# Fitting a nanobody to a colicin immunity protein

The target is a colicin immunity domain-containing protein from Pseudomonas aeruginosa: MSKAMVDLAKQLVESKIGGSEFASKFFSQWRAERASGQLRGDDKNLGSCLSELFSLADSCVDGERVNQSDLTEVELRAEVKSTLARFKYI

The binder starts as this nanobody: EVQLVESGGGTVQPGGSLRLSCEVSGTSVIDSPMGWDRQAPGKQRELVATIYKSGIILYADSVKGRFAISRDKDKNTVYLEMNNLKPEDTAVYYCDVEYFSGPGGEYLISWGQGTQVTVSS

Backbone model:
Amino acid sequence: MSKAMVDLAKQLVESKIGGSEFASKFFSQWRAERASGQLRGDDKNLGSCLSELFSLADSCVDGERVNQSDLTEVELRAEVKSTLARFKYI
Amino acid sequence: EVQLVESGGGTVQPGGSLRLSCEVSGTSVIDSPMGWDRQAPGKQRELVATIYKSGIILYADSVKGRFAISRDKDKNTVYLEMNNLKPEDTAVYYCDVEYFSGPGGEYLISWGQGTQVTVSS
Repeated sequence: MSKAMVDLAKQLVESKIGGSEFASKFFSQWRAERASGQLRGDDKNLGSCLSELFSLADSCVDGERVNQSDLTEVELRAEVKSTLARFKYI
Repeated sequence: EVQLVESGGGTVQPGGSLRLSCEVSGTSVIDSPMGWDRQAPGKQRELVATIYKSGIILYADSVKGRFAISRDKDKNTVYLEMNNLKPEDTAVYYCDVEYFSGPGGEYLISWGQGTQVTVSS
């Protein structure tokens, strides 16, 4: 696992990218790391952080809330910021 | 326990079409990322398509515009529609699910048994 997805999350928190762009790029990077075998975790803090960021990225919606776990972009940004802080990346 | 059972493989001529199905048990197809991998003889397993819980869909560049992934919550089934098939699409196709399990959210992938797709002239 690399910090590339943490860096994407920081860009979302800094409002440099929106929620849809964050989710799309997060999953593209995840797929690239899965394909190359980079998802083997030897950093437990990073692995736990990325696990939470994965769930948050997969909860973002562009429109009305359909599922109880769906997040607006404002909610997503807040939850991602909280997650990065808890894992000491910001 | 998550179980994945692929079906719908076969032999077709170039330009033909196939629809793969993956029946899922032990989880819902809308609660986890669902996908398809393929492996041709002598090659590494390749990610083909993924549909995420949010509805985001990502494809390998080699299949964009020809393949379509979908899911049916009621049948708990994932599909791969394959159109304009080429000899290089010949492979065993595996349904997969990505999930986090256990303490600390360990990342895991489960695959089915695979279904053979052969595109021959």

The site is mostly helical, with aromatic target residues F27, W30 and F54 alongside charged R31, R34 and D58. The nanobody's CDR2 loop meets F27, R31 and D58, its CDR3 loop covers W30, and both reach F54. Framework and CDR3 residues share R34.

All structures and binding effects described here are computed, and none has been measured. Numbering runs sequentially along each chain, without an antibody scheme.

## The CDR2 contacts and the neighbouring loops

What happens with L to I at position 58? The substitution is predicted to be neutral and is not kept. Either side chain rests against target F27 and R31, suggesting that this spot accepts both branching patterns.

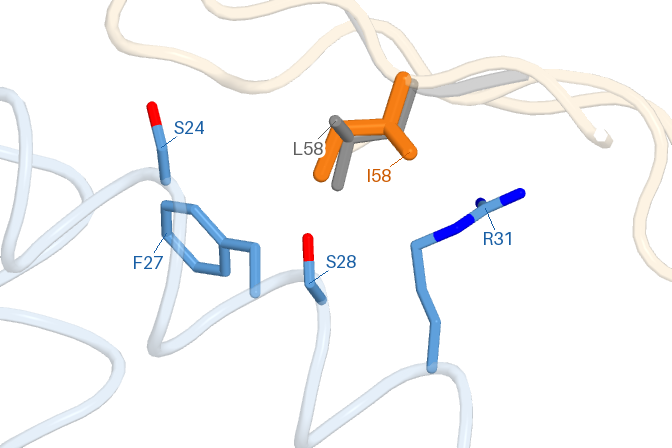
L to I at position 58, with the old side chain gray, the new one orange, and target S24, F27, S28 and R31 blue. The close-ups each come from a single predicted structure, whose polar contacts are dashed; the text goes by what most predictions agree on, which may be fewer bonds.

How about I to S at position 30 with G to S at position 102? The pair ranks higher and becomes the best design so far. Neither position touches the target steadily, before or after. Elsewhere, binder G104 gains a backbone hydrogen bond to target S51, while binder E98 loses its hydrogen bond to target W30. CDR3 may settle differently, but neither serine can be credited alone.

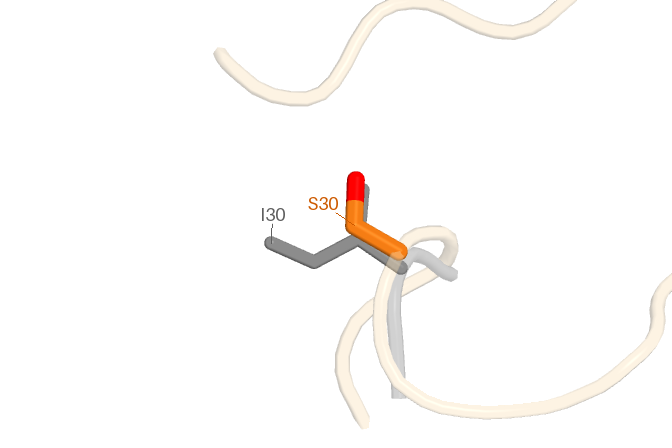
I to S at position 30, with no target residue near enough to draw.

What comes of Y to F at position 59, E to V at 98, F to W at 100 and I to Y at 109? Predicted binding is much weaker, and the set is dropped. No reliable pose emerges. Valine cannot keep binder E98's salt bridge to target R34, and tryptophan may crowd the place where binder F100 meets target W30, S51 and F54.

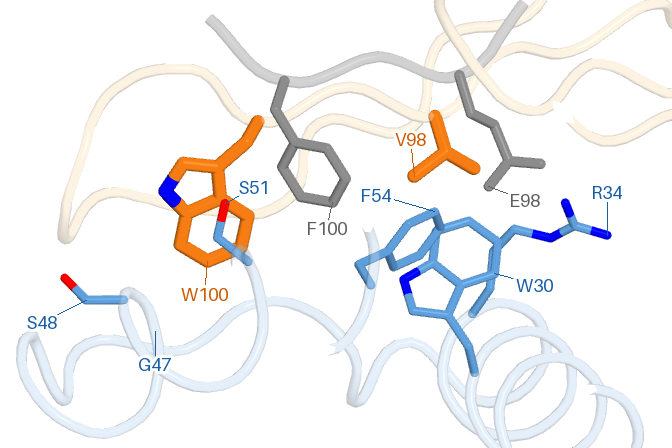
F to W at position 100 and E to V at 98, near target W30, R34, S51 and F54.

How does S to Q at position 54 fare? It ranks far lower, so serine stays. Binder S54 holds target D58 through backbone and side-chain hydrogen bonds, whereas the longer glutamine merely leans against it. Losing that polar attachment is the likely cost.

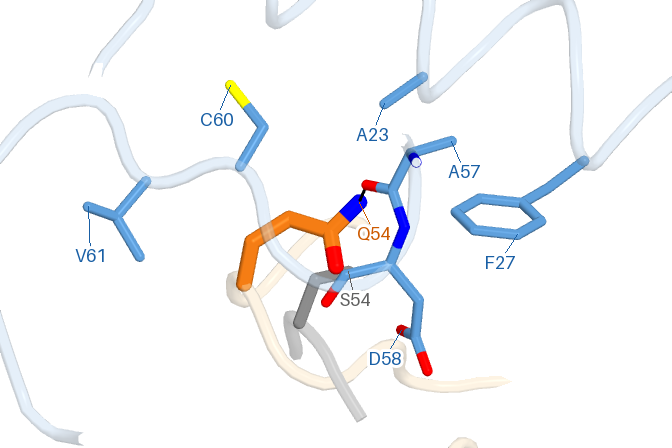
S to Q at position 54, near target A57, D58 and C60.

What about S to I at position 30, S to Y at 32, L to E at 58 and G to S at 105? This combination is predicted to be strongly deleterious and is discarded. Its placement is uncertain. Of the replaced residues, only binder L58 has substantial contacts, with target F27 and R31. Glutamate might pair with the arginine, but its charge probably suits the aromatic ring poorly.

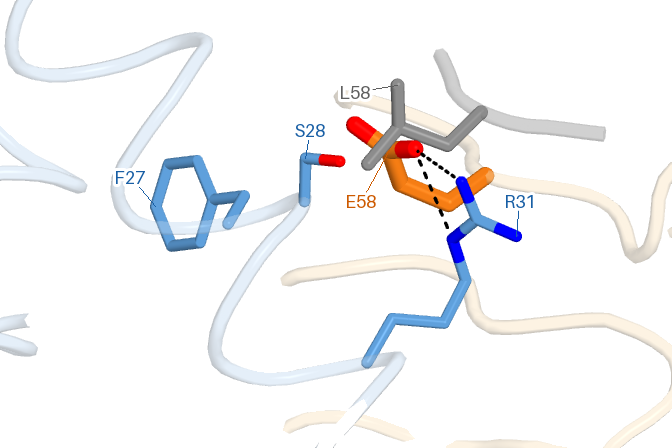
L to E at position 58, beside target F27, S28 and R31.

## Around the target's F54 and F27

What follows from D to E at position 96, F to M at 100, S to R at 102 and G to M at 105? Predicted binding is weaker, and none is retained. Binder E96 preserves the salt bridge to target R34, and M100 keeps phenylalanine's partners. Binder M105 settles against target S51, while R102 finds no steady partner. However, binder Y52 leaves target F54, and binder S54 loses its packing and side-chain hydrogen bond with target D58. These CDR2 losses may explain the decline.

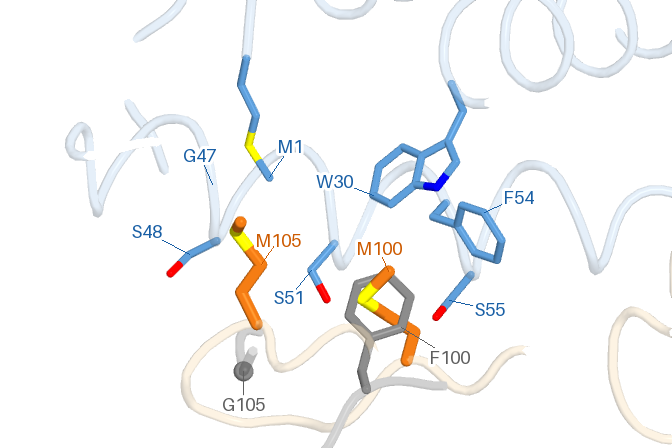
F to M at position 100 and G to M at 105, near target W30, S51 and F54.

How does L to I at position 58 do in the current background? It ranks about level, and leucine remains. Contact with target F27 and R31 persists, although binder Y52 slips off target F54.

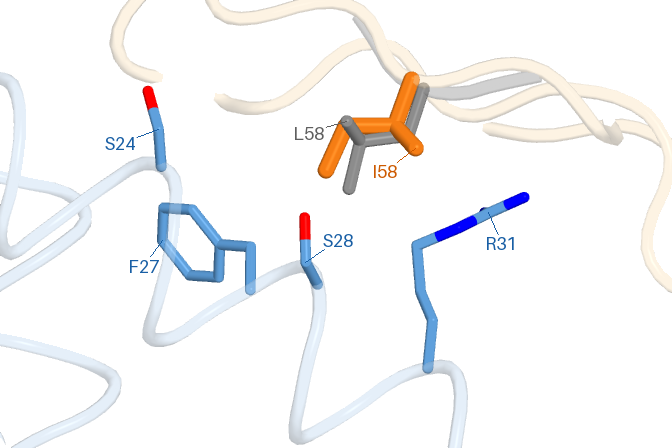
L to I at position 58, beside target F27 and R31.

And Y to P at position 52 with Y to N at 59? The design ranks far lower and is set aside, with no dependable model of the complex. Binder Y59 only grazes target R31, but Y52 lies against target F27 and F54. Proline removes that aromatic surface and constrains the backbone, making it the likelier cause.

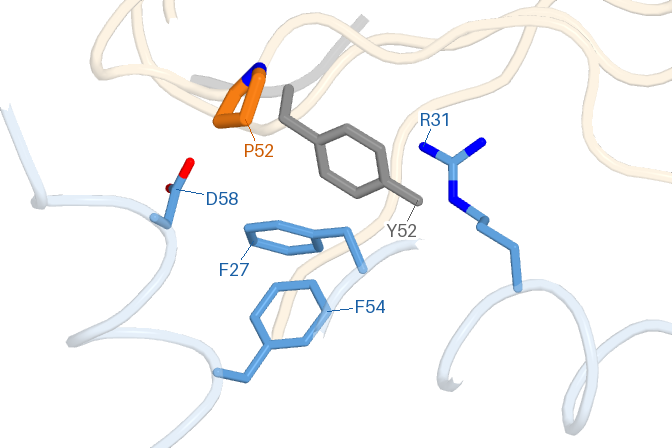
Y to P at position 52, near target F27, F54 and D58.

What is the effect of Y to V at position 52, Y to F at 59, G to I at 104 and I to V at 109? Predicted binding is far weaker, so the best design so far stands. The pose is unresolved. Valine may be too short to span target F27 and F54, and isoleucine may distort the turn where binder G104 hydrogen-bonds to target S48 and S51.

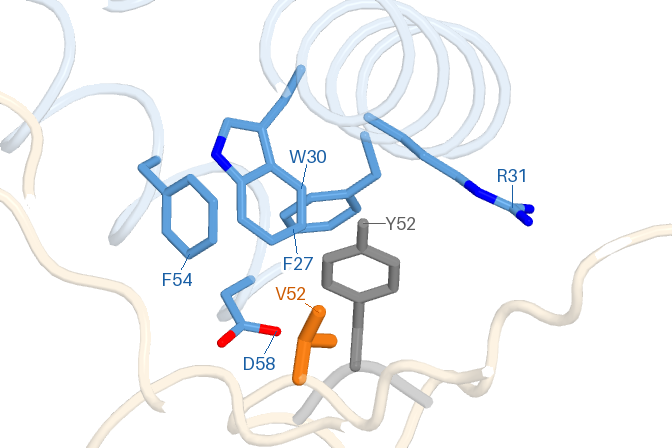
Y to V at position 52, near target F27, W30 and F54.

## The target's D58, R34 and W30

What happens when S to Q at position 54 joins L to I at 58, D to V at 96 and I to V at 109? Together they are predicted to be beneficial, and all are carried forward. This time binder Q54 keeps the backbone hydrogen bond to target D58, which may explain why it fares differently than on its own. Binder I58 maintains leucine's contacts.

The new valines hardly reach target R34, which loses its salt bridges to binder positions 96 and 98 but gains contact with binder Y107. Burying charges carries a desolvation cost, so this trade may be affordable. The round cannot assign the gain to any single substitution.

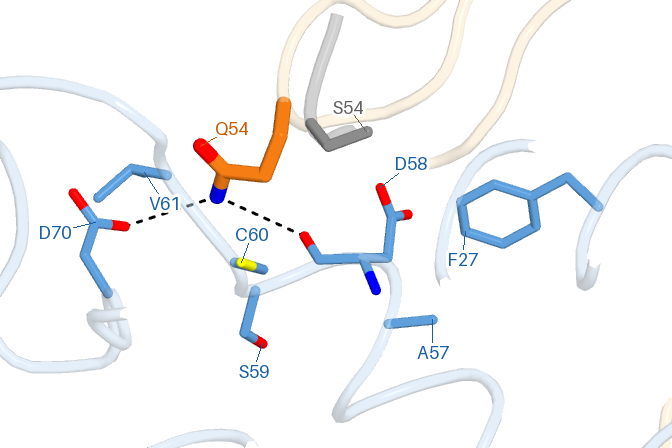
S to Q at position 54, near target A57, D58 and S59.

What about Y to A at position 52, F to W at 100, G to A at 104 and Y to N at 107? The variant ranks much lower and is dropped. It cannot be placed with confidence. Binder Y52's ring on target F27 and binder Y107's ring on target W30, R34 and L39 both disappear, a plausible cost, though the other substitutions may contribute.

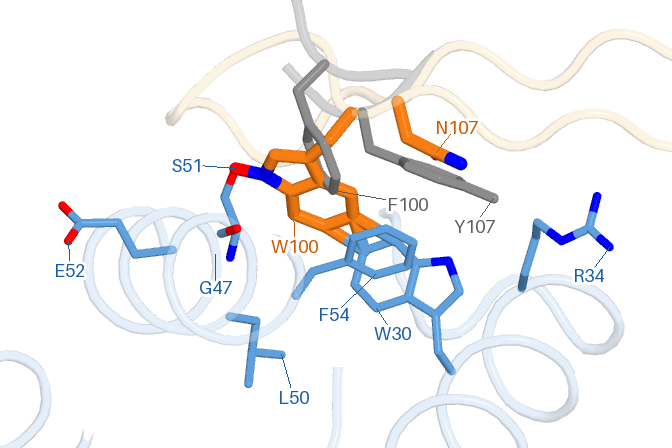
F to W at position 100 and Y to N at 107, near target W30, R34 and F54.

What does Y to V at position 107 do alone? It is predicted to be strongly deleterious, so tyrosine stays. Valine still touches target W30 but loses the hydrogen bond to it, along with packing against target R34 and L39. The position appears to need tyrosine's reach, and perhaps its hydroxyl.

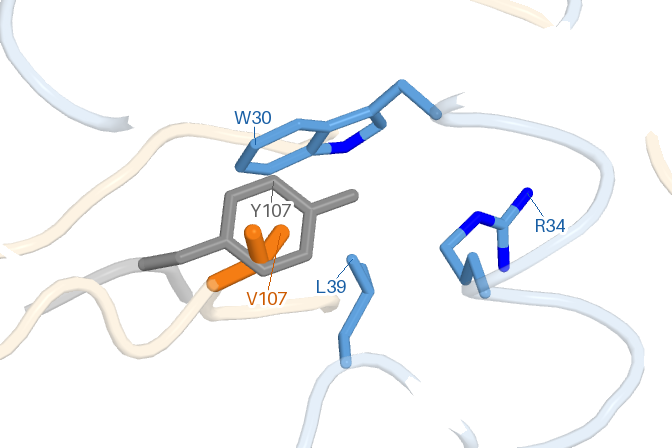
Y to V at position 107, beside target W30, R34 and L39.

## Along CDR3 and CDR2

How does Y to R at position 99 turn out? Predicted binding is stronger, and arginine joins the best design so far. Neither residue contacts the target consistently, so the contacts leave this gain unexplained.

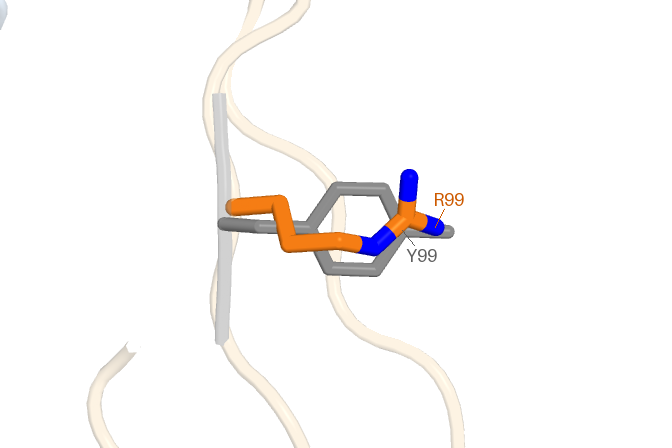
Y to R at position 99, with no target residue within drawing range.

What of T to V at position 50 with S to K at 102? The pair ranks far lower and is not kept. No trustworthy pose is available. Valine resembles threonine in shape but lacks the hydroxyl for a hydrogen bond to target R31. That is a plausible cause, although lysine also adds bulk and charge where binder S102 brushes target S51.

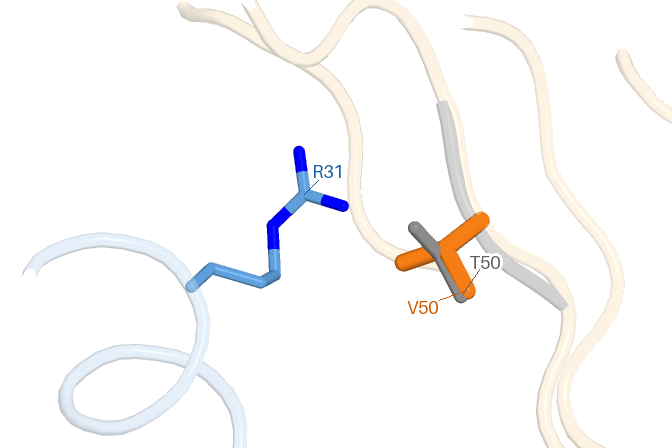
T to V at position 50 beside target R31, with the variant overlaid on the earlier design's pose.

And I to L at position 56? This substitution ranks higher and is adopted. Isoleucine lies against target A23 and F27, while leucine meets target S24 instead. Branching farther from the backbone may fit this part of the helix better.

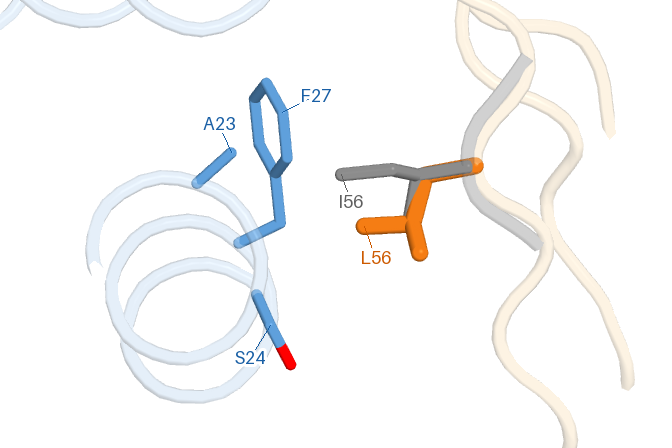
I to L at position 56, near target A23, S24 and F27.

What results from F to G at position 100? Predicted binding is much weaker, and phenylalanine is retained. Its ring covers target W30, S51 and F54, whereas glycine only skims W30 and F54. Backbone hydrogen bonds also vanish between binder G104 and target S48 and S51, and between binder Q54 and target D58. New packing, by binder P33 on target D58 and binder Q54 on target S59 and V61, suggests a shift that fails to compensate.

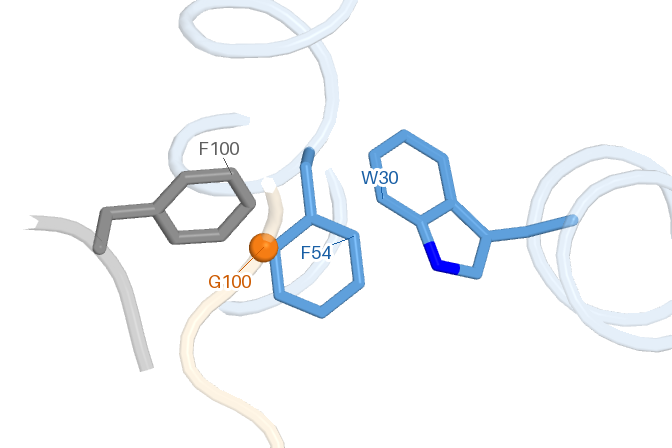
F to G at position 100 near target W30 and F54, with the old binder overlaid on the new pose.

## The whole interface

The best design overall comes from the round that introduces I to L at position 56: EVQLVESGGGTVQPGGSLRLSCEVSGTSVSDSPMGWDRQAPGKQRELVATIYKQGLIIYADSVKGRFAISRDKDKNTVYLEMNNLKPEDTAVYYCVVERFSSPGGEYLVSWGQGTQVTVSS

It ranks far higher than the start and has a confidently predicted interface. Its new residues are S30, Q54, L56, I58, V96, R99, S102 and V109.

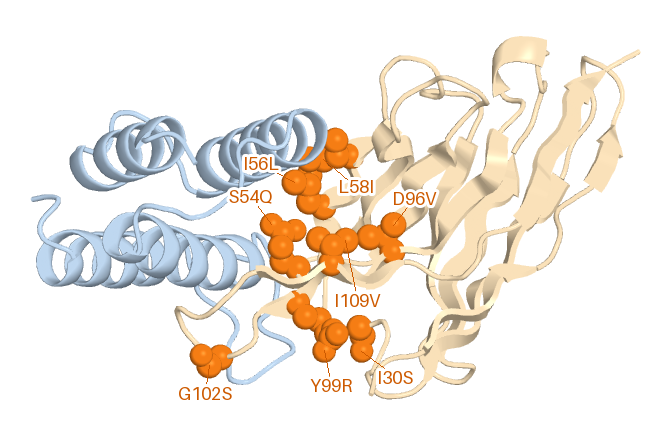
The final complex, with the target pale blue, the binder pale orange and side chains that differ from the start as orange spheres.

The predictions favor a binder that meets the target's rings with rings of its own: Y52 against target F27 and F54, F100 against target W30 and F54, and Y107 across target W30, R34 and L39. Beside these, they favor aliphatic side chains, with leucine at binder position 56 and either leucine or isoleucine at 58.

The favored designs also keep polar anchors: binder T50 to target R31, binder D37 to target R34, and backbone hydrogen bonds from binder position 54 to target D58 and from binder G104 to target S48 and S51. An acid at binder position 96 appears dispensable, while glutamine at 54 depends on its context.

The clearest thing to avoid is trading binder F100 or Y107 for a small residue. Replacing binder Y52, removing the hydroxyl at 50 and placing an acid at 58 also look unfavorable in the predictions, though that evidence comes only from combined substitutions.